The target was a DUF1652 domain-containing protein from Pseudomonas, and the binder was a nanobody (VHH). The site was a helical surface on which hydrophobic side chains lay among charged ones, notably arginines.

Target sequence: MQTYLQAKRILEDSFAPYGCRCTLEADGSMTVQLLAPNSTDVELTVPKIPRQDWNSLRAVARLALELRQTLDLAILQKDRPASAMHQKAS

Starting nanobody: QVQLQESGGGLVQPGGSLRLSCAASGFTFSIYMMSWVRQAPGEGREWVSDISNEGDMTFYADSVKGRFTIARDNVKNTLYLLMDSLKSDDTAVYYCARENGNLPKDDDDDYDHWGQGTQVTVSS

Folding the sequences together gives this model.
């Protein structure tokens, strides 16, 4: 599917040096896994991303930026107590 | 108070180049994702480009890809849009906008602050 393949390419290109593995699910949603640089270790999995979040270039751009913020928080949580991180977003 | 102030617009011939600048103040510029958005007369707003807070991720609308370059300088707190190969369809007011970094994702307003805009006119 051209829309999915375009979204996958954009996400893969955006996250170097992190690996980016995209899977199109049977229900039409997408799962994105971000991998540590030069590794198969998964840093982040975001499942069940609805098509509306990647069905246009504008949507994919916003998704990539949000995934980057989420990845940065996940890396930070390895070094700090997890309960404090999300409360600062509001 | 958050301020975004665009400059660098003007009248240019087709095929010409312009560099837009957006001076940011009143907030920590380096932690915000930023965008350029344009509005032609009588039209809705059109997203042009996004840049991550560090500047290492950039995105472009298909209509400008390959011709426009977004950049930022986090020391000078300035956002840029370098426009090459300008066409008449690029005529618009160009706005610098700060992305609403702490979603909800389905909010219709992706931006919480806007500059005043700078006019770009591409005319023979």
């Amino acid at each position: 599917m051209q829309t999915y393949l375009q979204a996958k390419r954009i996400l893969e290109d955006s996250f170097a040096p992190y690996g980016c593995r995209c899977t199109l699910e049977a229900d039409g949603s997408m799962t994105v896994q971000l991998l540590a640089p030069n590794s198969t270790d998964v840093e982040l999995t975001v499942p069940k991303i609805p098509r509306q979040d990647w069905n246009s270039l504008r949507a994919v751009a916003r998704l990539a930026l949000e995934l980057r913020q989420t990845l940065d928080l996940a890396i930070l949580q390895k070094d700090r107590p997890a309960s404090a991180m999300h409360q600062k977003a509001s | 108070q958050v301020q975004l102030q665009e400059s660098g617009g003007g009248l240019v011939q087709p095929g010409g180049s312009l560099r837009l600048s957006c001076a940011a103040s009143g907030f920590t510029f380096s932690i915000y994702m930023m965008s350029w958005v344009r509005q032609a007369p009588g039209e809705g707003r059109e997203w042009v480009s996004d840049i991550s807070n560090e500047g290492d991720m950039t995105f472009y609308a298909d209509s400008v890809k390959g011709r426009f370059t977004i950049a930022r300088d986090n020391v000078k707190n300035t956002l840029y849009l370098l426009m090459d190969s300008l066409k008449s369809d690029d005529t618009a007011v160009y706005y610098c906008a700060r992305e609403n970094g702490n979603l909800p994702k389905d909010d219709d307003d992706d931006y919480d602050h806007w500059g005043q805009g700078t006019q770009v006119t591409v005319s023979s």

Binding was never measured; all structures and outcomes described here were computed by a model that predicts structure. Residues are numbered sequentially along each chain, without an antibody numbering scheme. Every swap was made in the binder, and each step was compared with the parent sequence, the best design up to that point.

## Step 1: M57Y/G101S

Binder M57, in CDR2, lay against target S14, A64, L65 and R68, while G101 in CDR3 had no consistent contact. The variant scored below the parent sequence. The model could not place it reliably, but a rigid tyrosine ring may have fitted this patch less well than flexible methionine.

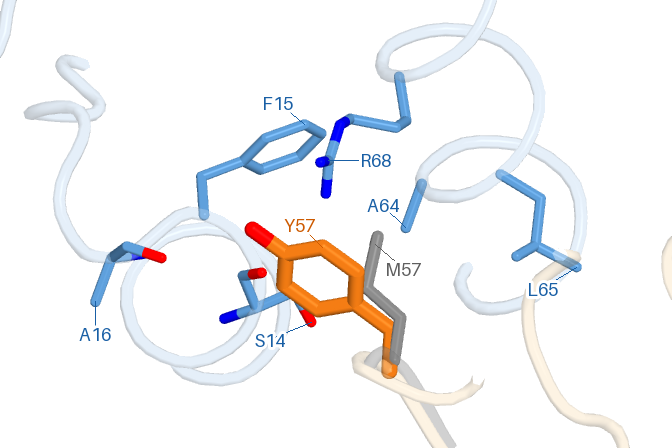
M57Y overlaid on the parent pose, with the old side chain gray, the new one orange and target residues, including S14, L65 and R68, blue. Here and below, any dashes link polar atoms that lie close in one sampled model; some don't hold up in repeat predictions, and the text doesn't count them.

## Step 2: M57F/N102G

The same methionine became phenylalanine, and CDR3 residue N102, which had no regular target partner, became glycine. Computed binding went down, and no dependable complex emerged. Phenylalanine lacks tyrosine's hydroxyl, so the ring itself may have been the difficulty, although glycine could also have loosened CDR3.

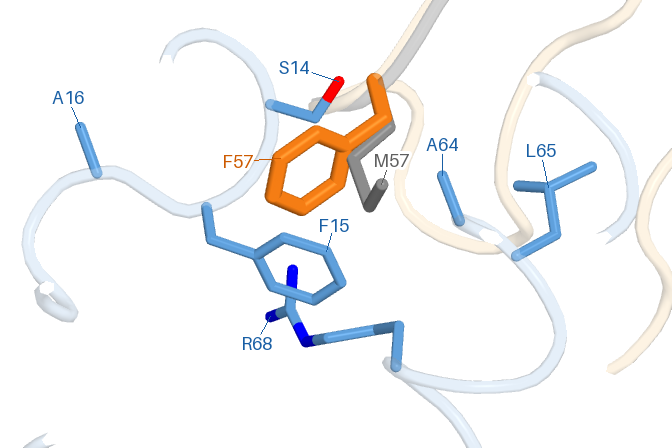
M57F overlaid on the parent pose near target S14, F15, L65 and R68.

## Step 3: M57N/K105T

Asparagine replaced M57, and threonine replaced CDR3 residue K105, which grazed target D53 and R62. The pair was predicted to impair binding and left the pose uncertain. A short polar amide would plausibly cover target A64 and L65 less well than methionine.

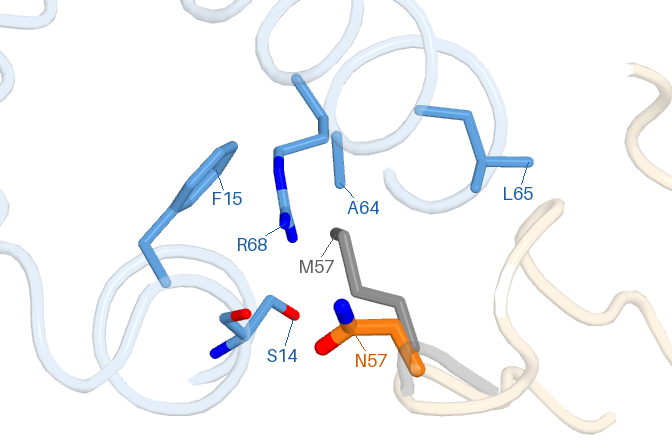
M57N on the parent pose beside target S14, A64, L65 and R68.

## Step 4: N102L/K105N

Both swaps fell in CDR3, where N102 made no lasting contact and K105 only brushed target D53 and R62. By the model, this variant was less likely to bind. It had no reliable placement, and such sparse original contacts did not explain the decline.

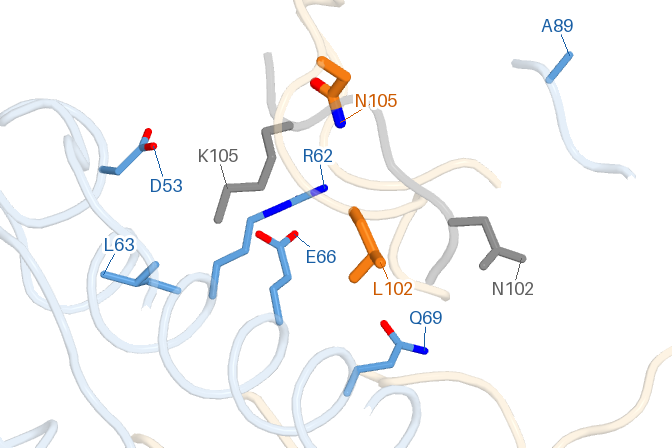
K105N and N102L with target D53, R62, E66 and Q69.

## Step 5: E99D/L103D/D110G

In CDR3, E99 lightly touched target R58, R62 and L65, L103 skimmed R62, and D110 formed salt bridges with R58 and R62. The modelled interaction got weaker, with no trustworthy pose. Removing the aspartate that engaged the arginines may have mattered, since acidic groups elsewhere need not reach them.

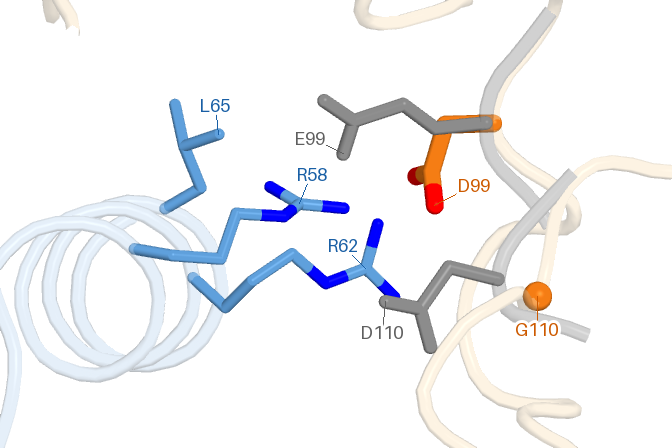
E99D and D110G overlaid on the parent pose with target R58, R62 and L65.

## Step 6: M57F/Y111F

Phenylalanine replaced both M57, beside target A64 and L65, and CDR3 residue Y111, which hydrogen-bonded to target R58. This design scored below the parent sequence, and its contacts could not be assigned. Either extra bulk at position 57 or the missing tyrosine hydroxyl could have been responsible.

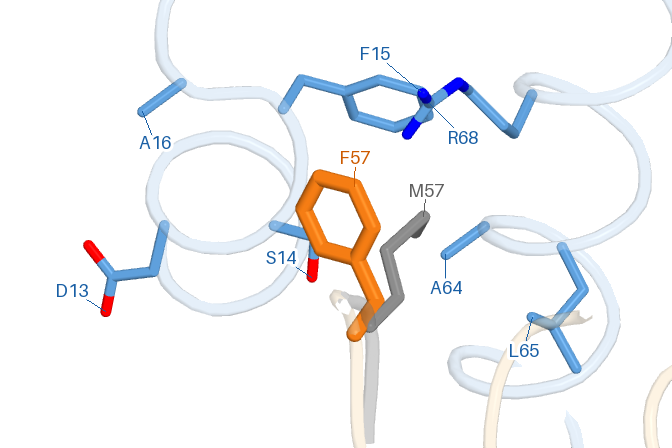
M57F superimposed on the parent pose near target D13, S14, L65 and R68.

## Step 7: D56G/F59Y

In CDR2, D56 formed a salt bridge with target R68, and F59 nestled among target I10, S14, A61, A64 and L65. Computed binding fell, and the binder's position became uncertain. The swaps removed a charge partner and added a hydroxyl at a largely nonpolar patch, both plausible costs.

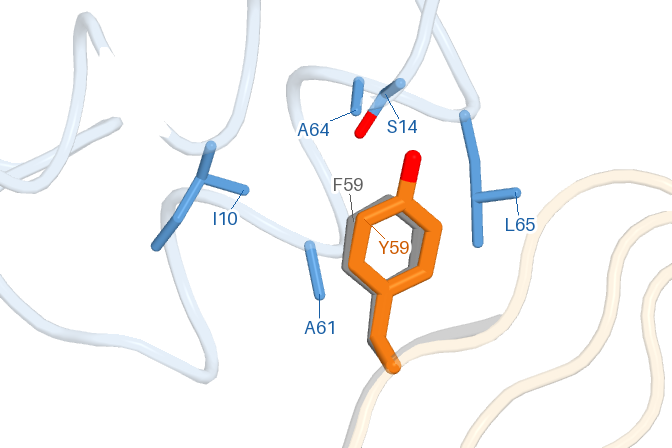
F59Y on the parent pose among target I10, S14, A61, A64 and L65.

## Step 8: S52T/G101R

CDR2 residue S52 made marginal contact with target L65, whereas binder G101 had no stable partner. The swaps were predicted to impair binding. No convincing complex was available to show why, though a bulky cation might be unwelcome near an arginine-rich surface.

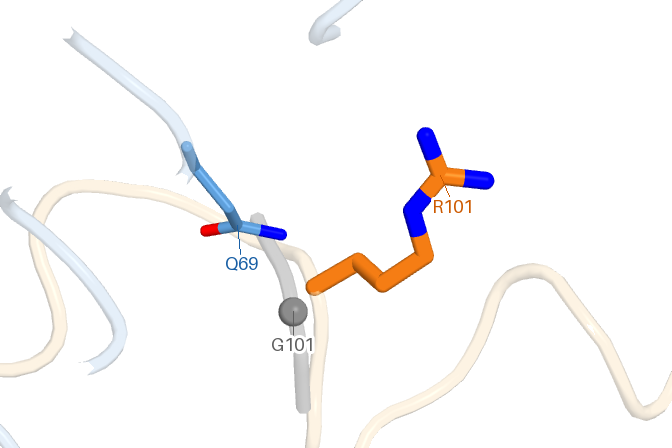
G101R overlaid on the parent pose near target Q69.

## Step 9: K105I/D110Q

Isoleucine replaced K105, at the fringe of target D53 and R62, and glutamine replaced D110, the partner of target R58 and R62. The modelled interaction weakened, leaving the geometry unresolved. Glutamine can hydrogen-bond but cannot form a salt bridge, which may have left CDR3 poorly anchored in this parent.

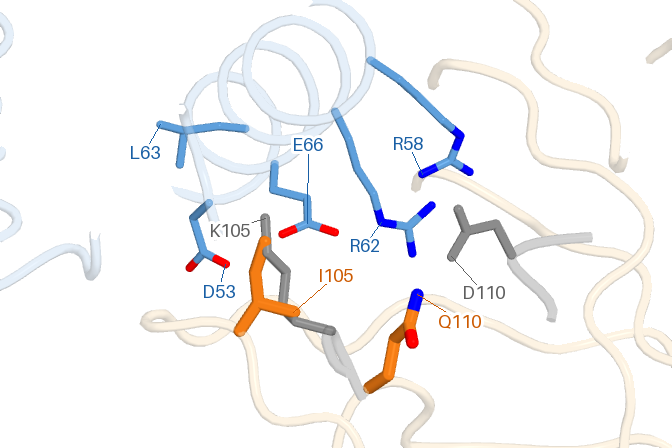
K105I and D110Q with target D53, R58, R62 and E66.

## Step 10: M57S/Y111Q

These swaps altered the methionine resting on target S14, A64, L65 and R68 and the tyrosine bonded to target R58. The model rated the variant less likely to bind and gave it no clear pose. Serine probably covered too little surface, and glutamine may not have reproduced tyrosine's reach.

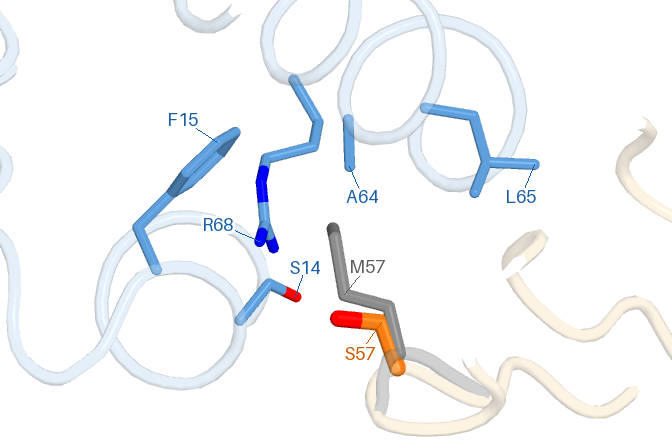
M57S on the parent pose near target S14, A64, L65 and R68.

## Step 11: M57V/K105N/Y111H

Binder M57 and Y111 were changed again, along with K105, which lay loosely by target D53 and R62. The combination scored below the parent sequence and could not be positioned with confidence. Valine is nonpolar but short and branched, so hydrophobicity alone may not have sufficed at position 57; the accompanying swaps left this open.

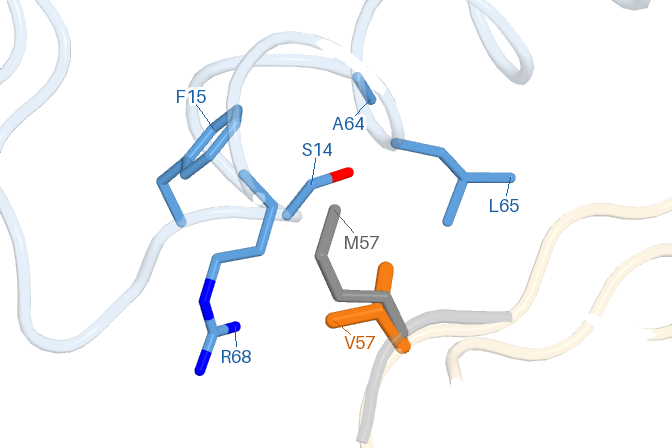
M57V overlaid on the parent pose beside target S14, A64, L65 and R68.

## Step 12: F59M/D110Y

Methionine replaced the F59 ring lying between target I10 and L65, and tyrosine replaced D110, which paired with target R58 and R62. Computed binding went down, without a dependable structure. Loss of the flat aromatic surface, the negative charge or both was a reasonable explanation.

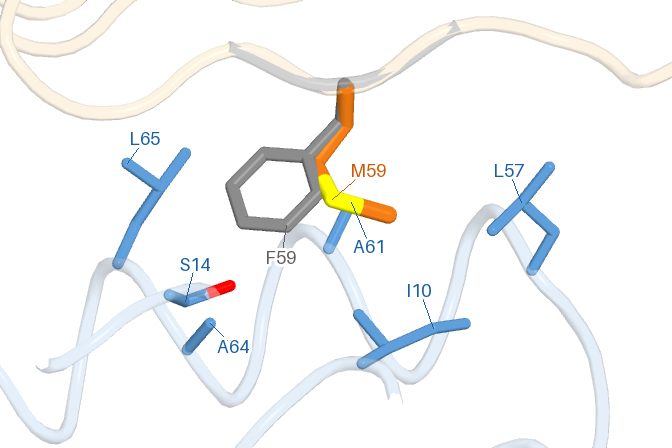
F59M on the parent pose among target I10, S14, A61, A64 and L65.

## Step 13: I31S/E99Y

CDR1 residue I31 had no persistent contact, and binder E99 only grazed target R58, R62 and L65. The modelled interaction got much stronger, and this variant became the parent sequence. S31 lightly touched target Q69, while Y99 kept the same faint contacts as glutamate. These small differences did not explain so large a gain, and neither swap could be credited alone.

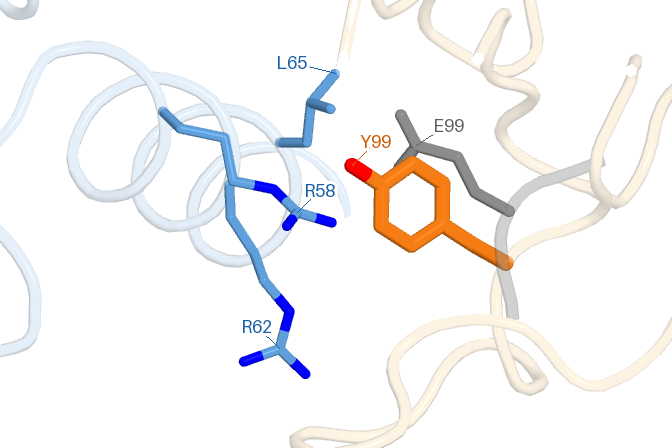
E99Y with target R58, R62 and L65.

## Step 14: K105R/D109G/D110G

In the new parent, K105 brushed target R62, D109 had no regular partner, and D110 bridged to target R58 and R62. Together the swaps were predicted to impair binding, and they were not kept. Binder R105 lay against target D53 and R62 and formed salt bridges with D53 and E66, while binder Y99 gained a hydrogen bond to E66. However, G109 only skimmed the target arginines and G110 lost steady contact. The lost charge pairing, or the flexibility of adjacent glycines, may have outweighed the additions.

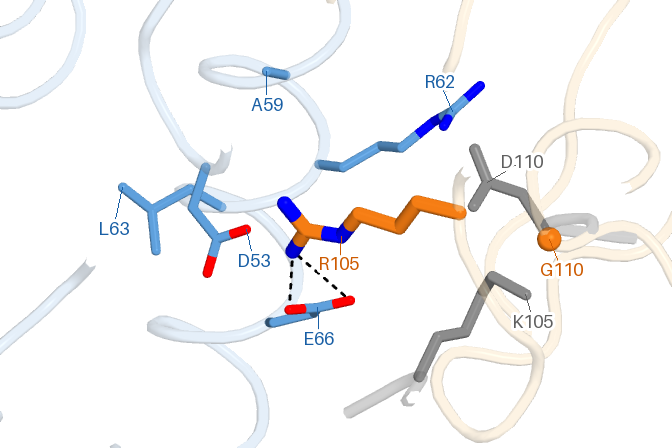
K105R and D110G near target D53, R62 and E66, with the parent overlaid on the new pose.

## Step 15: F27Q/M33F/N53S

In CDR1, F27 made no consistent contact and M33 rested on target L65 and Q69; CDR2 residue N53 hydrogen-bonded to Q69. The variant scored far below the parent sequence and had no reliable pose. Phenylalanine at position 33 might have crowded the target helix, or losing F27 might have disturbed the shape of CDR1, but neither effect was separable from N53S.

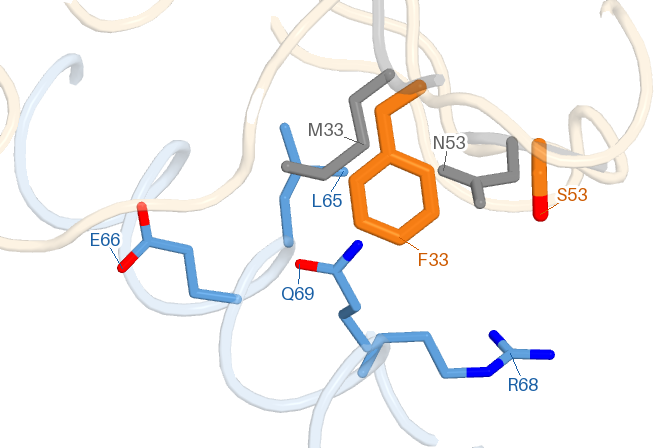
M33F and N53S with target L65, E66, R68 and Q69.

## Step 16: M33P/D50S/K105R

Binder M33 contacted target L65 and Q69, CDR2 residue D50 lay against L65, and K105 just reached target R62. Computed binding went up sharply, and all three swaps were carried forward.

P33 preserved the packing on target L65 and Q69, while S50 only grazed L65. R105 formed a salt bridge with target E66 and lay against R62 despite their like charges. Elsewhere, binder S31 gained a backbone hydrogen bond with target Q69, binder N53 bonded to target D72, and binder E54 came near that similarly charged aspartate. Binder M57 lost its packing on target L65, and Y111 its hydrogen bond to target R58. Proline may have stiffened CDR1, serine may have relieved the burial of a charge beside leucine, and arginine may have secured CDR3. Their individual shares were unknown.

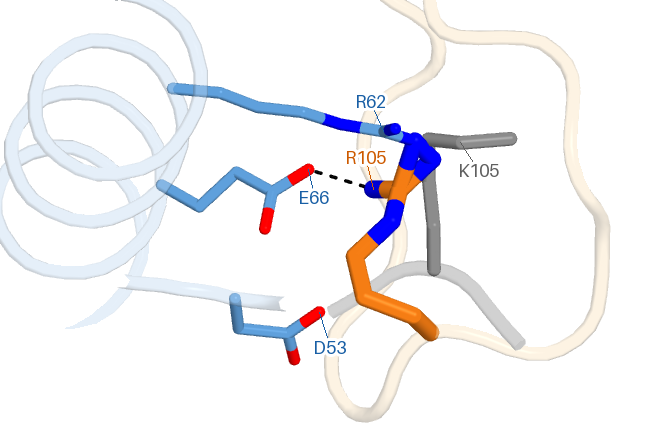
K105R with target D53, R62 and E66, the parent being overlaid on the new pose.

## Step 17: N53S/D110G

Binder N53 now hydrogen-bonded to target D72, and D110 still paired with target R58 and R62. The variant was less likely to bind, by the model, so the parent sequence stood. Binder S53 bonded to target Q69, E54 gained a salt bridge with target R68, and F59 gained packing on target I10 and S14. G110 retained only a glancing contact with target R62, suggesting that these additions did not compensate for releasing the arginines.

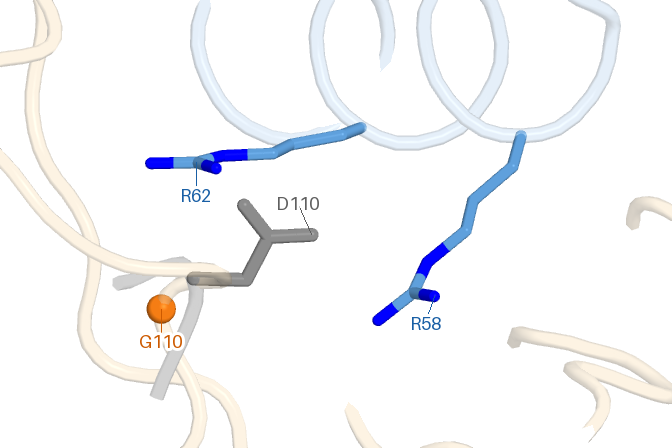
D110G beside target R58 and R62.

## Step 18: Y99E/D110G

Binder Y99, by now seated against target R62 and L65, reverted to glutamate, and glycine replaced D110, the salt-bridge partner of target R58 and R62. The pair was predicted to improve binding and entered the parent sequence.

E99 formed a salt bridge with target R58 and lay against L65, while G110 only brushed the arginines. Binder D109 gained a backbone hydrogen bond to target R58, R105 bonded to the backbone of target A59, and F59 contacted target S14. The hydrogen bonds from binder S31 to target Q69 and from binder N53 to target D72 disappeared. Glutamate probably took over the pairing with R58, which could explain why D110G was tolerated here. E99 had hardly engaged that arginine in the starting design, so its value appeared to depend on the surrounding swaps.

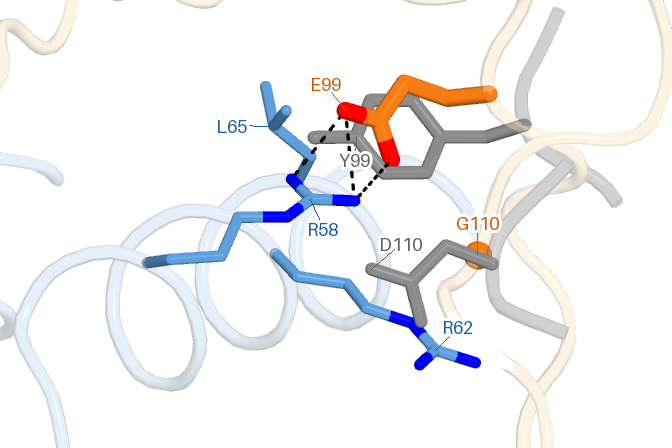
Y99E and D110G with target R58, R62 and L65.

## Step 19: G101D/G110D

Aspartate replaced G101, which skimmed target E66 and Q69, and G110, which skimmed target R58 and R62. Computed binding was essentially unchanged, and the parent sequence was retained. D101 remained peripheral, whereas D110 recovered its salt bridges with the arginines. Binder S50 gained a hydrogen bond to target R58 and M57 contacted target A64, but R105 lost packing on target D53 and E66, and D109 lost its backbone bond to R58. The loop seemed to have exchanged one arrangement for a comparable one.

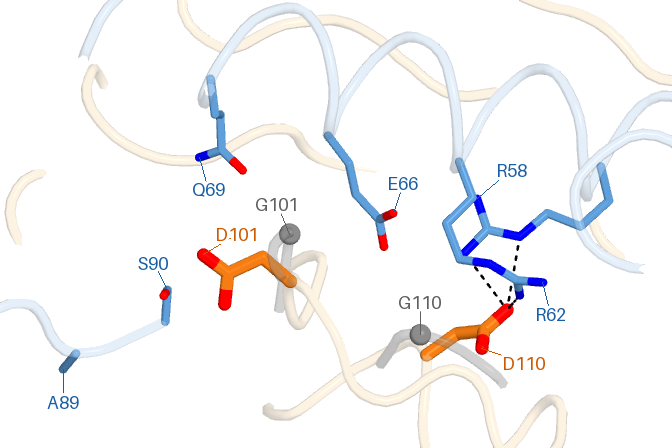
G110D and G101D with target R58, R62, E66 and Q69.

## The best design and what the predictions favored

The design from step 18 ranked highest and scored far above the start. It carried I31S/M33P/D50S/K105R/D110G, with position 99 back at its original glutamate, and its interface was predicted with confidence.

Final sequence: QVQLQESGGGLVQPGGSLRLSCAASGFTFSSYPMSWVRQAPGEGREWVSSISNEGDMTFYADSVKGRFTIARDNVKNTLYLLMDSLKSDDTAVYYCARENGNLPRDDDDGYDHWGQGTQVTVSS

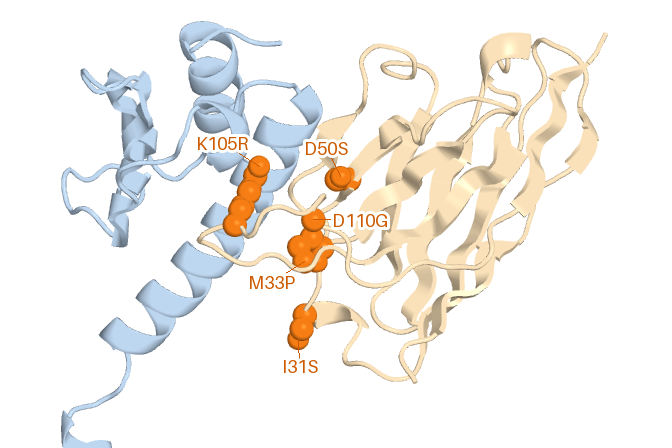
The whole final complex, with the target pale blue, the binder pale orange and side chains that differ from the start as orange spheres.

The predictions favored a binder that covered the target's nonpolar helical surface with closely fitting side chains. Framework W47 lay on target L57, R58 and A61; aromatic F59 on target I10, S14, A61, A64 and L65; flexible M57 on target S14, F15 and R68; and compact P33 on target L65 and Q69. Binder L103 extended this packing to target E66 and L67.

Around that patch, the model favored well-placed charge partners. Acidic binder residues D56, E99 and D108 met target R68, R58 and R62, respectively, while binder Y111 and the D109 backbone also hydrogen-bonded to R58. Arginine at binder position 105 reached target D53 and E66.

The predictions argued against rings or shorter side chains at binder position 57, replacing F59 or Y111, and phenylalanine at position 33, although each was tested only alongside other swaps. They also disfavored removing binder D110 unless another acidic side chain was positioned to pair with target R58.